Mutating a nanobody against a plasmid stabilization protein

The surface in question belongs to a plasmid stabilization protein from Campylobacterales. It takes in the end of a helix, the loop that follows, and neighbouring strands and turns, mixing oily side chains with polar and charged ones. The binder is a 118-residue nanobody. Every structure and outcome here is an unverified prediction from a structural model, not a measurement.

Target sequence: MKIEIEYLKKPHKFFAKNSHILTKAQSNQLIIKAIKKILLIEDINVDVKNLKGNLKDYYRVRQGKVRILFEFQNNTIIIKAIVNDIDFRGDVYK

Starting nanobody: QVQLVESGGGLVQAGGSLRLSCVVSGSVSHIIKMGWYRQAPGKQRELVAAIISGVFIVYVDSVKGRFTISKDNAKKTVYLQMNSLKPEDTADYFCNLRLSIDRGISVWGQGTQVTVSS

Structure prediction before any mutation:
């Protein structure tokens, strides 16, 4: 089973400013752990949640103050996750 | 209370086909993932196929192109169409629903045996 991860504009901006807090490699590992937990492949300690309402197709991963937002893209050959946002938990003040 | 009942297993020759069914009973408000898993004697249970959020389909490499997962919402049933069966597909096949990730809630069926003879 192959997993491909694509990062949109907001995560690239986050990494440019905050790689000392969370690197792209660390984000990849969190998303892989989240996918394995969703699929019940492993009993993994990762904080992942399926969002509700208008965001029902999105998943949120948290580690410390960082929140990662991703969705799946349908691909019958590989699992592809599209990372829409990486931000801090307190960003409601933005 | 949610319950899962698998059916459709049996003995089949290599190259043959089987269709597994998983009927969901009880009240279910939200299903994050519907999946088929298998366990051969002396081996760990492994994912075969899944539907995530009702739309995103996943297959393991060993079954893609041969197996098809599908659902029928009206019948509350998840299917696994297994074509071009090989002896290595011999296993106990289980249906699973994931209802909550953060609360760790999922439901397993009892399993249905598939035996593929050479």
């Amino acid at each position: 089973m192959k997993i491909e991860i694509e990062y949109l504009k907001k995560p690239h901006k986050f990494f440019a400013k905050n790689s000392h807090i969370l690197t792209k490699a660390q984000s990849n590992q969190l998303i892989i752990k989240a996918i394995k937990k969703i699929l019940l492949i492993e009993d993994i300690n990762v904080d992942v949640k399926n969002l509700k309402g208008n965001l029902k197709d999105y998943y949120r991963v948290r580690q410390g103050k960082v929140r990662i937002l991703f969705e799946f893209q349908n691909n019958t050959i590989i699992i592809k996750a599209i990372v829409n946002d990486i931000d801090f938990r307190g960003d409601v003040y933005k | 209370q949610v319950q899962l009942v698998e059916s459709g297993g049996g003995l089949v020759q290599a190259g043959g086909s089987l269709r597994l069914s998983c009927v969901v009973s009880g009240s279910v408000s939200h299903i994050i993932k519907m999946g088929w898993y298998r366990q051969a004697p002396g081996k760990q249970r492994e994912l075969v196929a899944a539907i995530i959020s009702g739309v995103f389909i996943v297959y393991v490499d060993s079954v893609k192109g041969r197996f098809t997962i599908s659902k029928d919402n009206a019948k509350k049933t998840v299917y696994l169409q297994m074509n071009s069966l090989k002896p290595e597909d011999t296993a106990d096949y289980f249906c699973n629903l994931r209802l909550s990730i953060d609360r760790g809630i999922s439901v397993w069926g009892q399993g249905t045996q598939v035996t593929v003879s050479s």

Residues are numbered sequentially along each chain, with no antibody numbering scheme. At the start, the binder's CDR1 loop hydrogen-bonds to target N50 through H30. In CDR2, I52 and F56 lie against target F72, and S53 hydrogen-bonds to target Y59. CDR3 meets the helix through R98 and I101, while framework residues Y37, L47 and W108 cover target L39, L40 and I41. Each round mutates the running best, initially this starting design.

1. Q: True or false: relative to the running best, R98->K in CDR3 is predicted to favor binding? A: False; it is predicted to disfavor binding strongly. The arginine hydrogen-bonds to the backbone of target K37 and rests against target L40. With lysine, the model cannot place the binder reliably. Lysine keeps the charge but has a different shape and hydrogen-bonding pattern, so positive charge alone appears insufficient here.

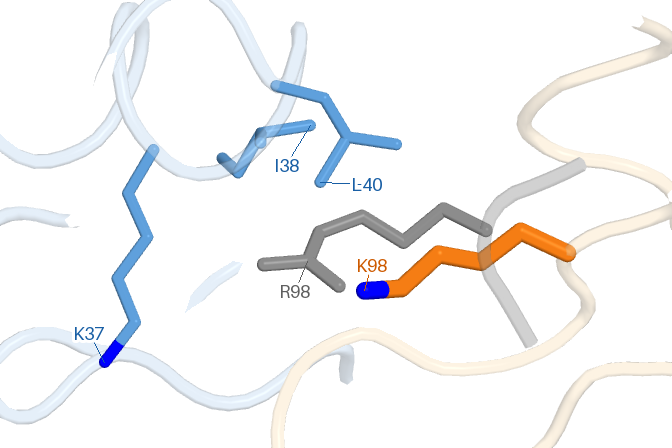
R98->K beside target K37, I38 and L40, with the old side chain in gray, the new one in orange and target residues in blue. Here and below, any dashes link polar atoms that lie close in one sampled model; the text goes by what most predictions agree on, which may be fewer bonds.

2. Q: How would you summarise the predicted binding consequence of A50->F in CDR2? A: Greatly reduced binding. The alanine only grazes target L39, and the phenylalanine variant has no dependable docked position. An aromatic ring might seem a natural partner for leucine, but a light contact need not mean there is room to fill.

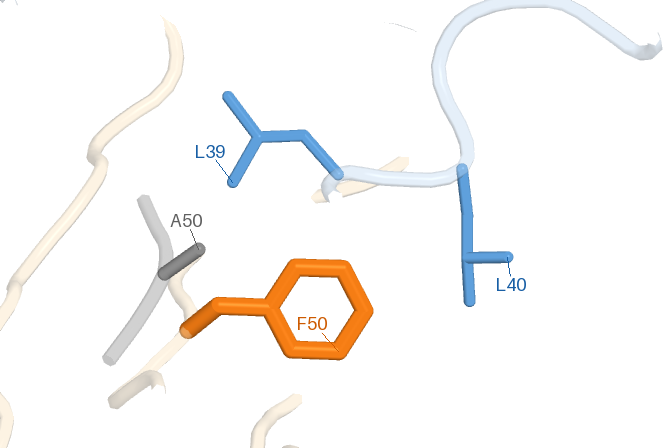
A50->F with target L39 and L40.

3. Q: What is A50->T likely to do to binding? A: Likely diminish it sharply. Once more, the alanine's faint contact with target L39 gives way to an uncertain complex. Threonine is only modestly larger, but it branches close to the backbone and carries a hydroxyl. Together with round 2, this suggests very little tolerance for added bulk.

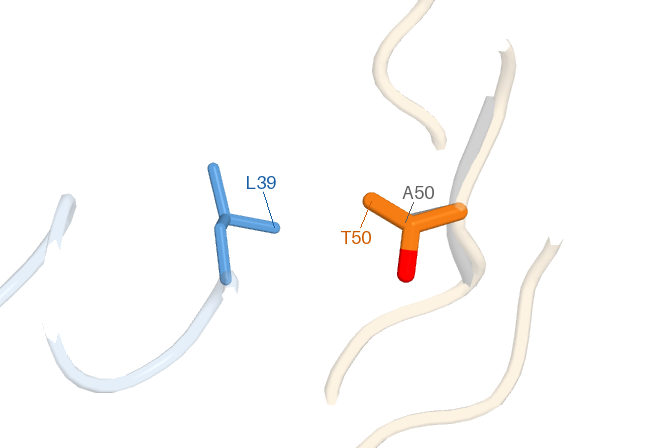
A50->T near target L39, with the variant laid onto the earlier design's pose.

4. Q: True or false: I57->V in CDR2 would improve predicted binding? A: False; predicted binding is essentially unaffected. The isoleucine brushes target N75, and valine brushes target N74 and N75. Neither packs firmly, which may be why removing one carbon matters so little. The running best keeps I57.

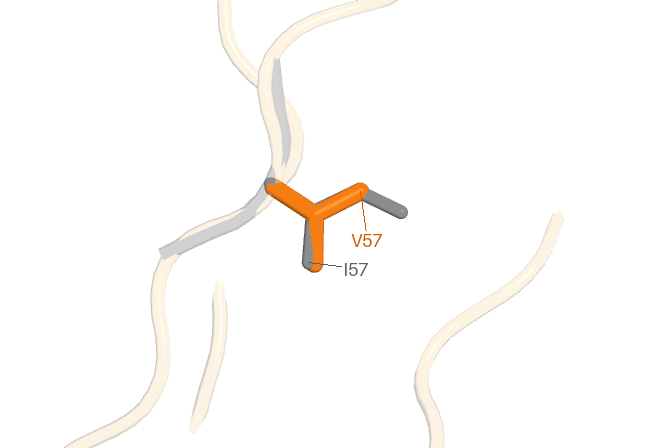
I57->V, with no target residue close enough to be drawn.

5. Q: In brief, what does the model predict for I101->Y in CDR3? A: Much weaker binding. The isoleucine nestles among target K37, I38, V48 and Y59, spanning helix and strands. The tyrosine variant cannot be positioned with confidence. A compact aliphatic group probably suits this largely oily hollow better than a long, rigid ring with a polar tip.

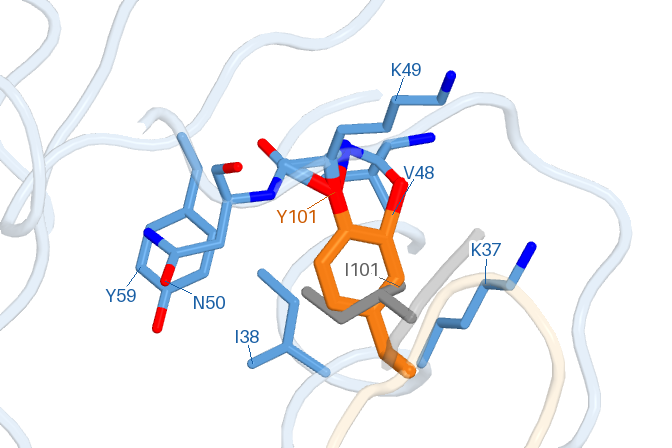
I101->Y among target K37, I38, V48, K49, N50 and Y59.

6. Q: What is N96->K, at the base of CDR3, likely to do to binding? A: Likely diminish it greatly. The asparagine makes only glancing contact with target L40, and lysine leaves the binding arrangement unresolved. A longer, charged side chain may be hard to accommodate beside that leucine.

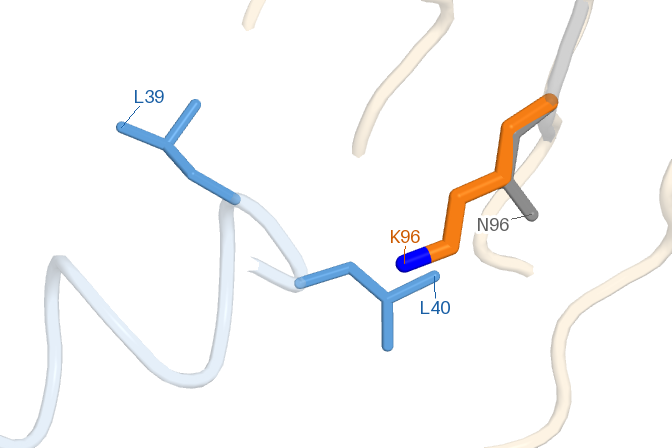
N96->K near target L39 and L40, with the variant laid onto the earlier design's pose.

7. Q: True or false: V55->Y in CDR2 is expected to favor binding? A: False; the expected binding is about the same. Valine skims target N74, whereas tyrosine reaches over to lie against target D57. The ring fits, but contact with a charged residue presumably buries little oily surface. V55 stays.

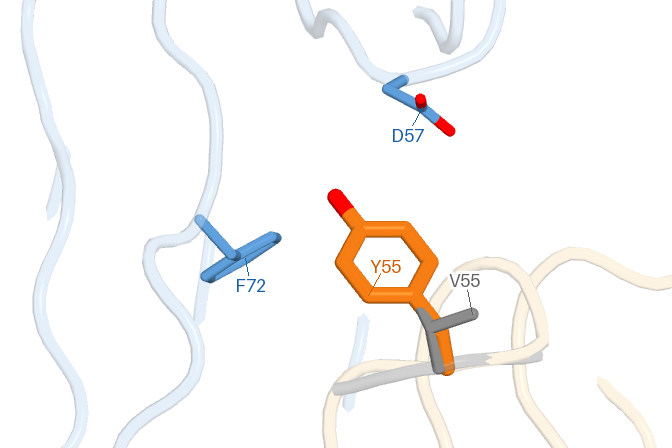
V55->Y with target D57 and F72.

8. Q: How would you sum up the computed effect of N96->M? A: Greatly reduced binding. Methionine is uncharged and looks chemically suited to target L40, which the asparagine hardly reaches, yet no reliable complex emerges. Charge therefore cannot be the whole story at this position. Length, or the loss of asparagine's amide, could explain both replacements.

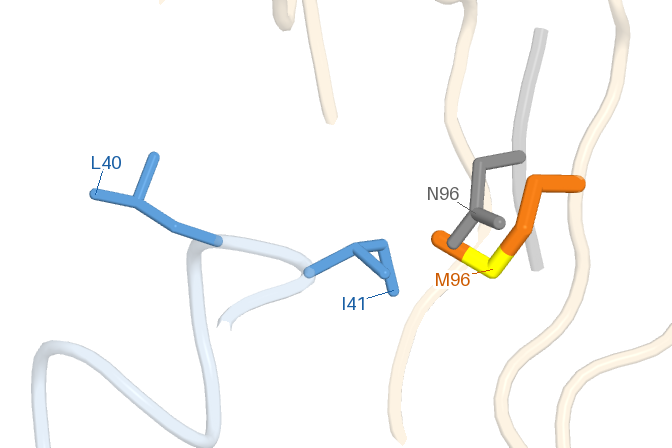
N96->M beside target L40 and I41.

9. Q: What is F56->L in CDR2 likely to do to binding? A: Likely enhance it. Phenylalanine lies against target F72, Q73 and N74. Leucine keeps F72 and exchanges the other two for target N75 and I79, while binder L47 gains contact with target L39. The benefit may come from this slightly oilier set of partners as much as from leucine itself. F56->L enters the running best.

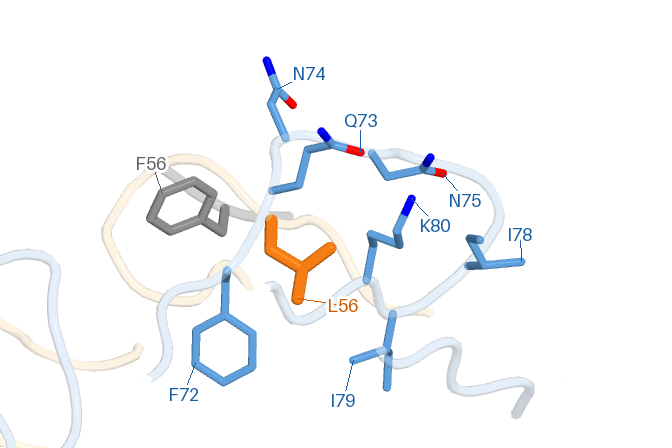
F56->L with target F72, Q73, N74, N75 and I79.

10. Q: True or false: I32->Y/R98->N, in CDR1 and CDR3, would favor binding in the model? A: False; modelled binding is far poorer. In the running best, I32 sits against target N50 and Y59, and R98 engages the target's K37 backbone and L40. The double mutant finds no convincing placement. One change adds bulk and the other shortens a contacting side chain, and their effects cannot be separated.

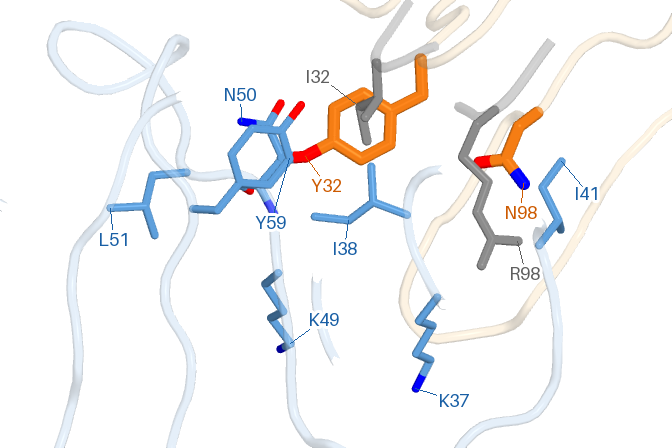
I32->Y/R98->N with target K37, I38, N50 and Y59.

11. Q: What, in short, is the predicted consequence of N96->Y? A: Much reduced binding. Replacing the asparagine at the edge of target L40 again leaves the model unsure where the binder sits. Charged, oily and aromatic replacements have now fared alike. All are larger than asparagine, so space may be limiting, or N96 may help shape CDR3.

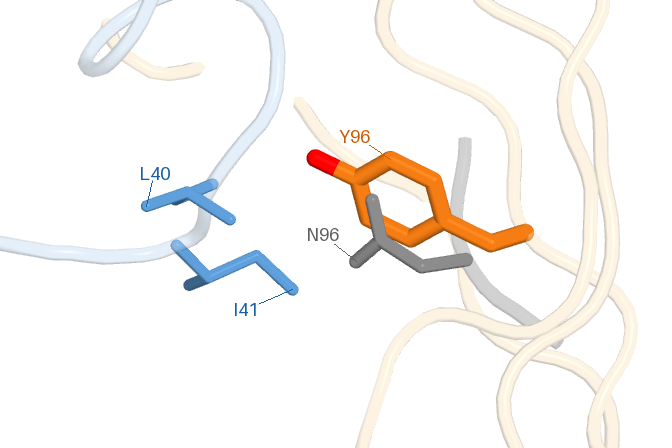
N96->Y beside target L40 and I41.

12. Q: What is R98->L likely to do to binding? A: Likely enhance it. Leucine gives up arginine's hydrogen bond to the target K37 backbone and its contact with target L40, settling against target I38 instead. Binder I52 also gains I38, while binder K33 loses its packing with target L39. The hydrogen bond is evidently dispensable when oily packing replaces it, something lysine and asparagine are less able to offer. R98->L is carried forward alongside F56->L.

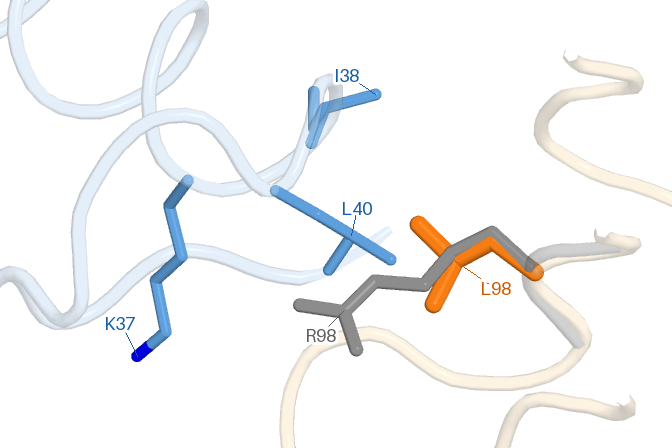
R98->L with target K37, I38 and L40.

13. Q: True or false: I32->W in CDR1 is predicted to strengthen binding? A: False; it is predicted to weaken it greatly. Isoleucine touches both target N50 and Y59, but tryptophan retains only N50. Binder I101 picks up target N50, while binder H30 loses its hydrogen bond to that residue and binder L56 loses target N75. The large ring seems to disturb its neighbours, which would also fit the tyrosine in round 10.

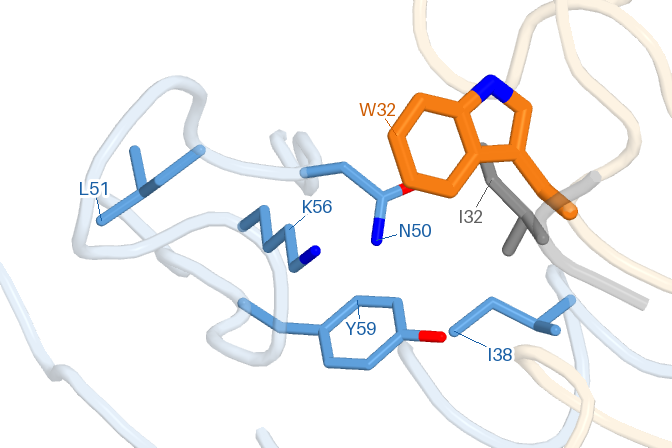
I32->W with target I38, N50, K56 and Y59.

14. Q: How would you summarise the predicted effect of K33->A/L56->F, in CDR1 and CDR2? A: Enhanced binding. K33 presses against target I38, which alanine only grazes. The restored phenylalanine keeps target F72 and N75, trading target I79 for T76 and I77. Binder S53 now packs against target Y59 and F72, binder V55 shifts from target N74 to F72, and binder V58 leaves target I79. Removing a long, charged side chain beside I38 may let CDR2 settle, though this round alone cannot apportion credit. Both mutations enter the running best.

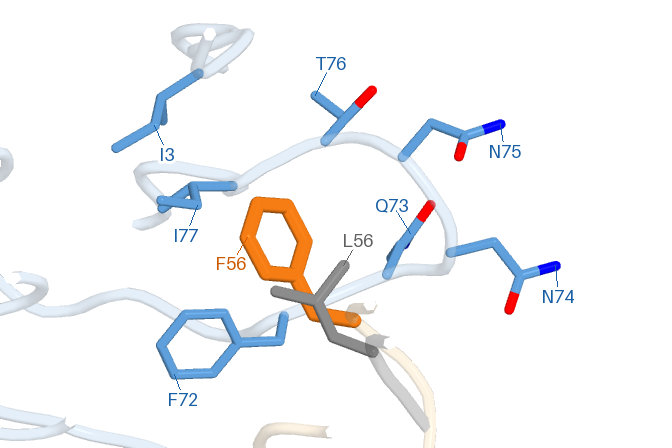
L56->F with target F72, N75, T76 and I77.

15. Q: With A33 in place, what is F56->L likely to do to binding? A: Likely very little. Leucine holds on to target F72, N75 and I77 but loses T76. Binder I52 gains target I35, the backbone of binder I57 hydrogen-bonds to target N75, and binder I101 loses target K37. Since either residue now serves at position 56, K33->A is the likelier source of the gain in round 14. The advantage of leucine in round 9 apparently depended on its surroundings. F56 stays.

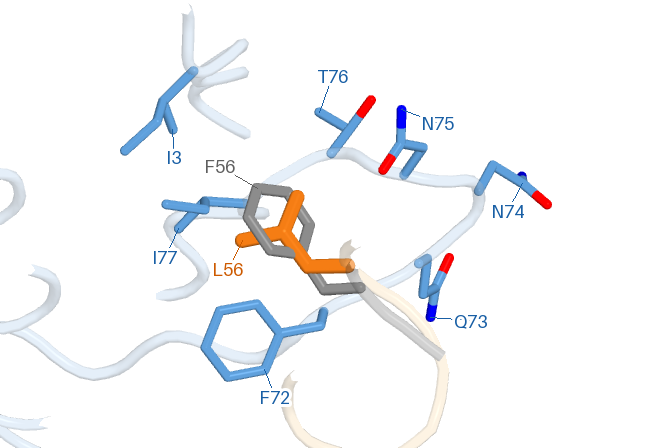
F56->L with target F72, N75, T76 and I77.

16. Q: True or false: A50->P/I101->Y would favor binding, as computed? A: False; computed binding is far worse. Proline packs more fully against target L39 than alanine does. Tyrosine keeps target I38, V48 and Y59, swapping K37 for K49 and N50. The backbone of binder I57 gains a hydrogen bond to target N75, but binder S53 loses its packing with target Y59 and binder V55 loses target Q73. These contacts do not readily explain so large a drop. I101->Y was costly alone in round 5, so proline's share is unknown.

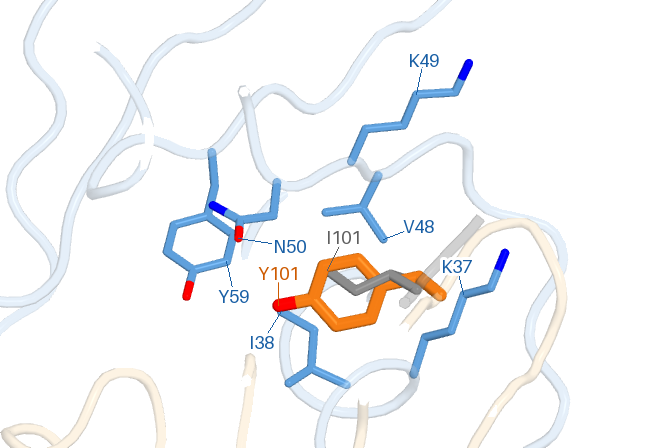
I101->Y with target K37, I38, V48, K49, N50 and Y59.

17. Q: In a phrase, what is predicted for A50->F on the present running best? A: Greatly reduced binding. Alanine still just reaches target L39, and phenylalanine again prevents a trustworthy placement. The changes at binder positions 33 and 98 do not appear to have opened room for a ring.

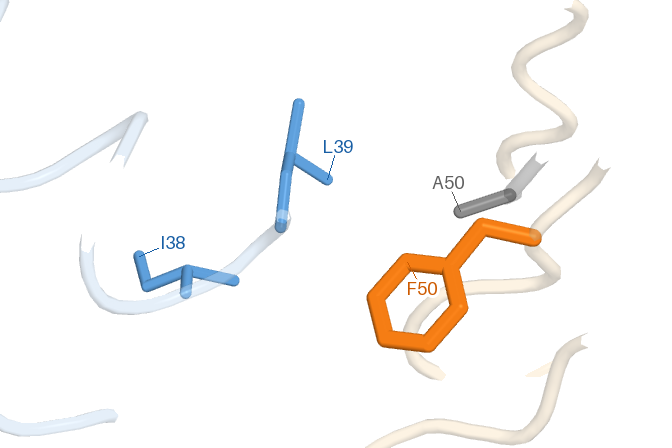
A50->F with target I38 and L39.

18. Q: What is S53->Y/V55->Q in CDR2 likely to do to binding? A: Likely diminish it sharply. Serine hydrogen-bonds to target Y59 and fits against Y59 and F72, whereas tyrosine meets target K56 instead. Valine's packing with target F72 and Q73 becomes a faint glutamine contact with target D57, and binder H30 loses target K56. CDR2 seems to lose much of its hold on the two aromatic residues, although neither mutation can be blamed alone. Neither is kept.

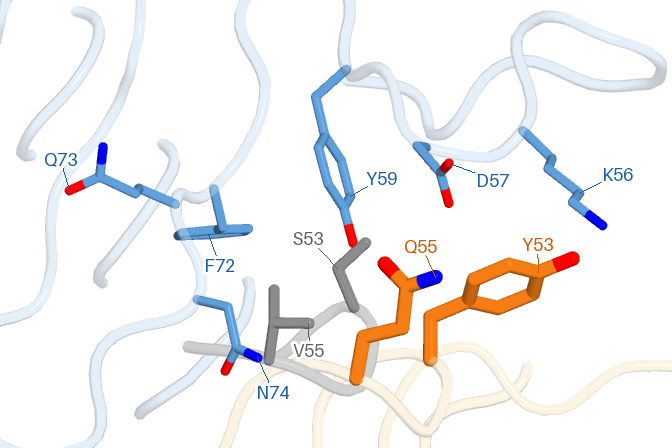
S53->Y/V55->Q with target K56, D57, Y59, F72 and Q73.

The best design overall is the one from round 14. It differs from the start only by K33->A/R98->L, since position 56 has returned to phenylalanine. Its predicted binding is far better than that of the starting nanobody, and its interface is modelled with confidence.

Final nanobody: QVQLVESGGGLVQAGGSLRLSCVVSGSVSHIIAMGWYRQAPGKQRELVAAIISGVFIVYVDSVKGRFTISKDNAKKTVYLQMNSLKPEDTADYFCNLLLSIDRGISVWGQGTQVTVSS

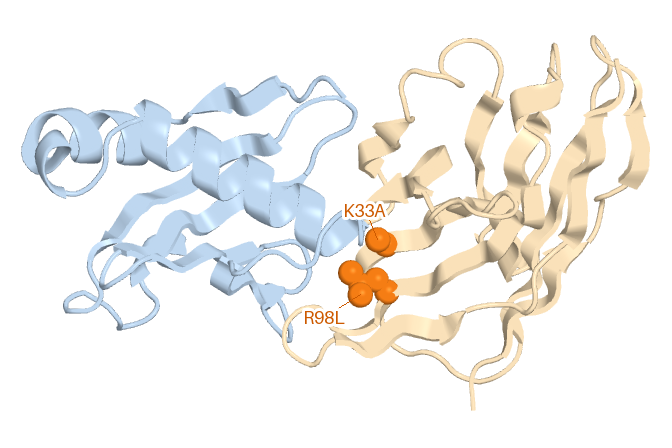
The final complex, with the target in pale blue, the binder in pale orange and the side chains that differ from the start as orange spheres.

What does this target want from a binder? Around its helix, the predictions favor moderately sized aliphatic side chains. Binder L98, I52 and I101 surround target I38, with I101 also reaching target V48 and Y59. Nearby, alanine is preferred to lysine at binder position 33. Framework Y37, L47 and W108 cover target L39 to I41, and Y37 adds a hydrogen bond to the L39 backbone.

On the strands, the predictions favor close packing around target Y59 and F72, supplied by binder I32, I52, S53, V55 and a hydrophobic residue at position 56, either phenylalanine or leucine. They also favor keeping the hydrogen bonds from binder S53 to target Y59 and from binder H30 to target N50. Binder position 57 tolerates valine, and position 55 accepted tyrosine in the starting design.

The main thing to avoid, by these predictions, is added bulk: large rings at binder positions 32 and 101, larger residues in place of A50 and N96, and the pairing S53->Y/V55->Q. Lysine at position 98 is also disfavored. A residue that hardly contacts the target may still have no room to grow.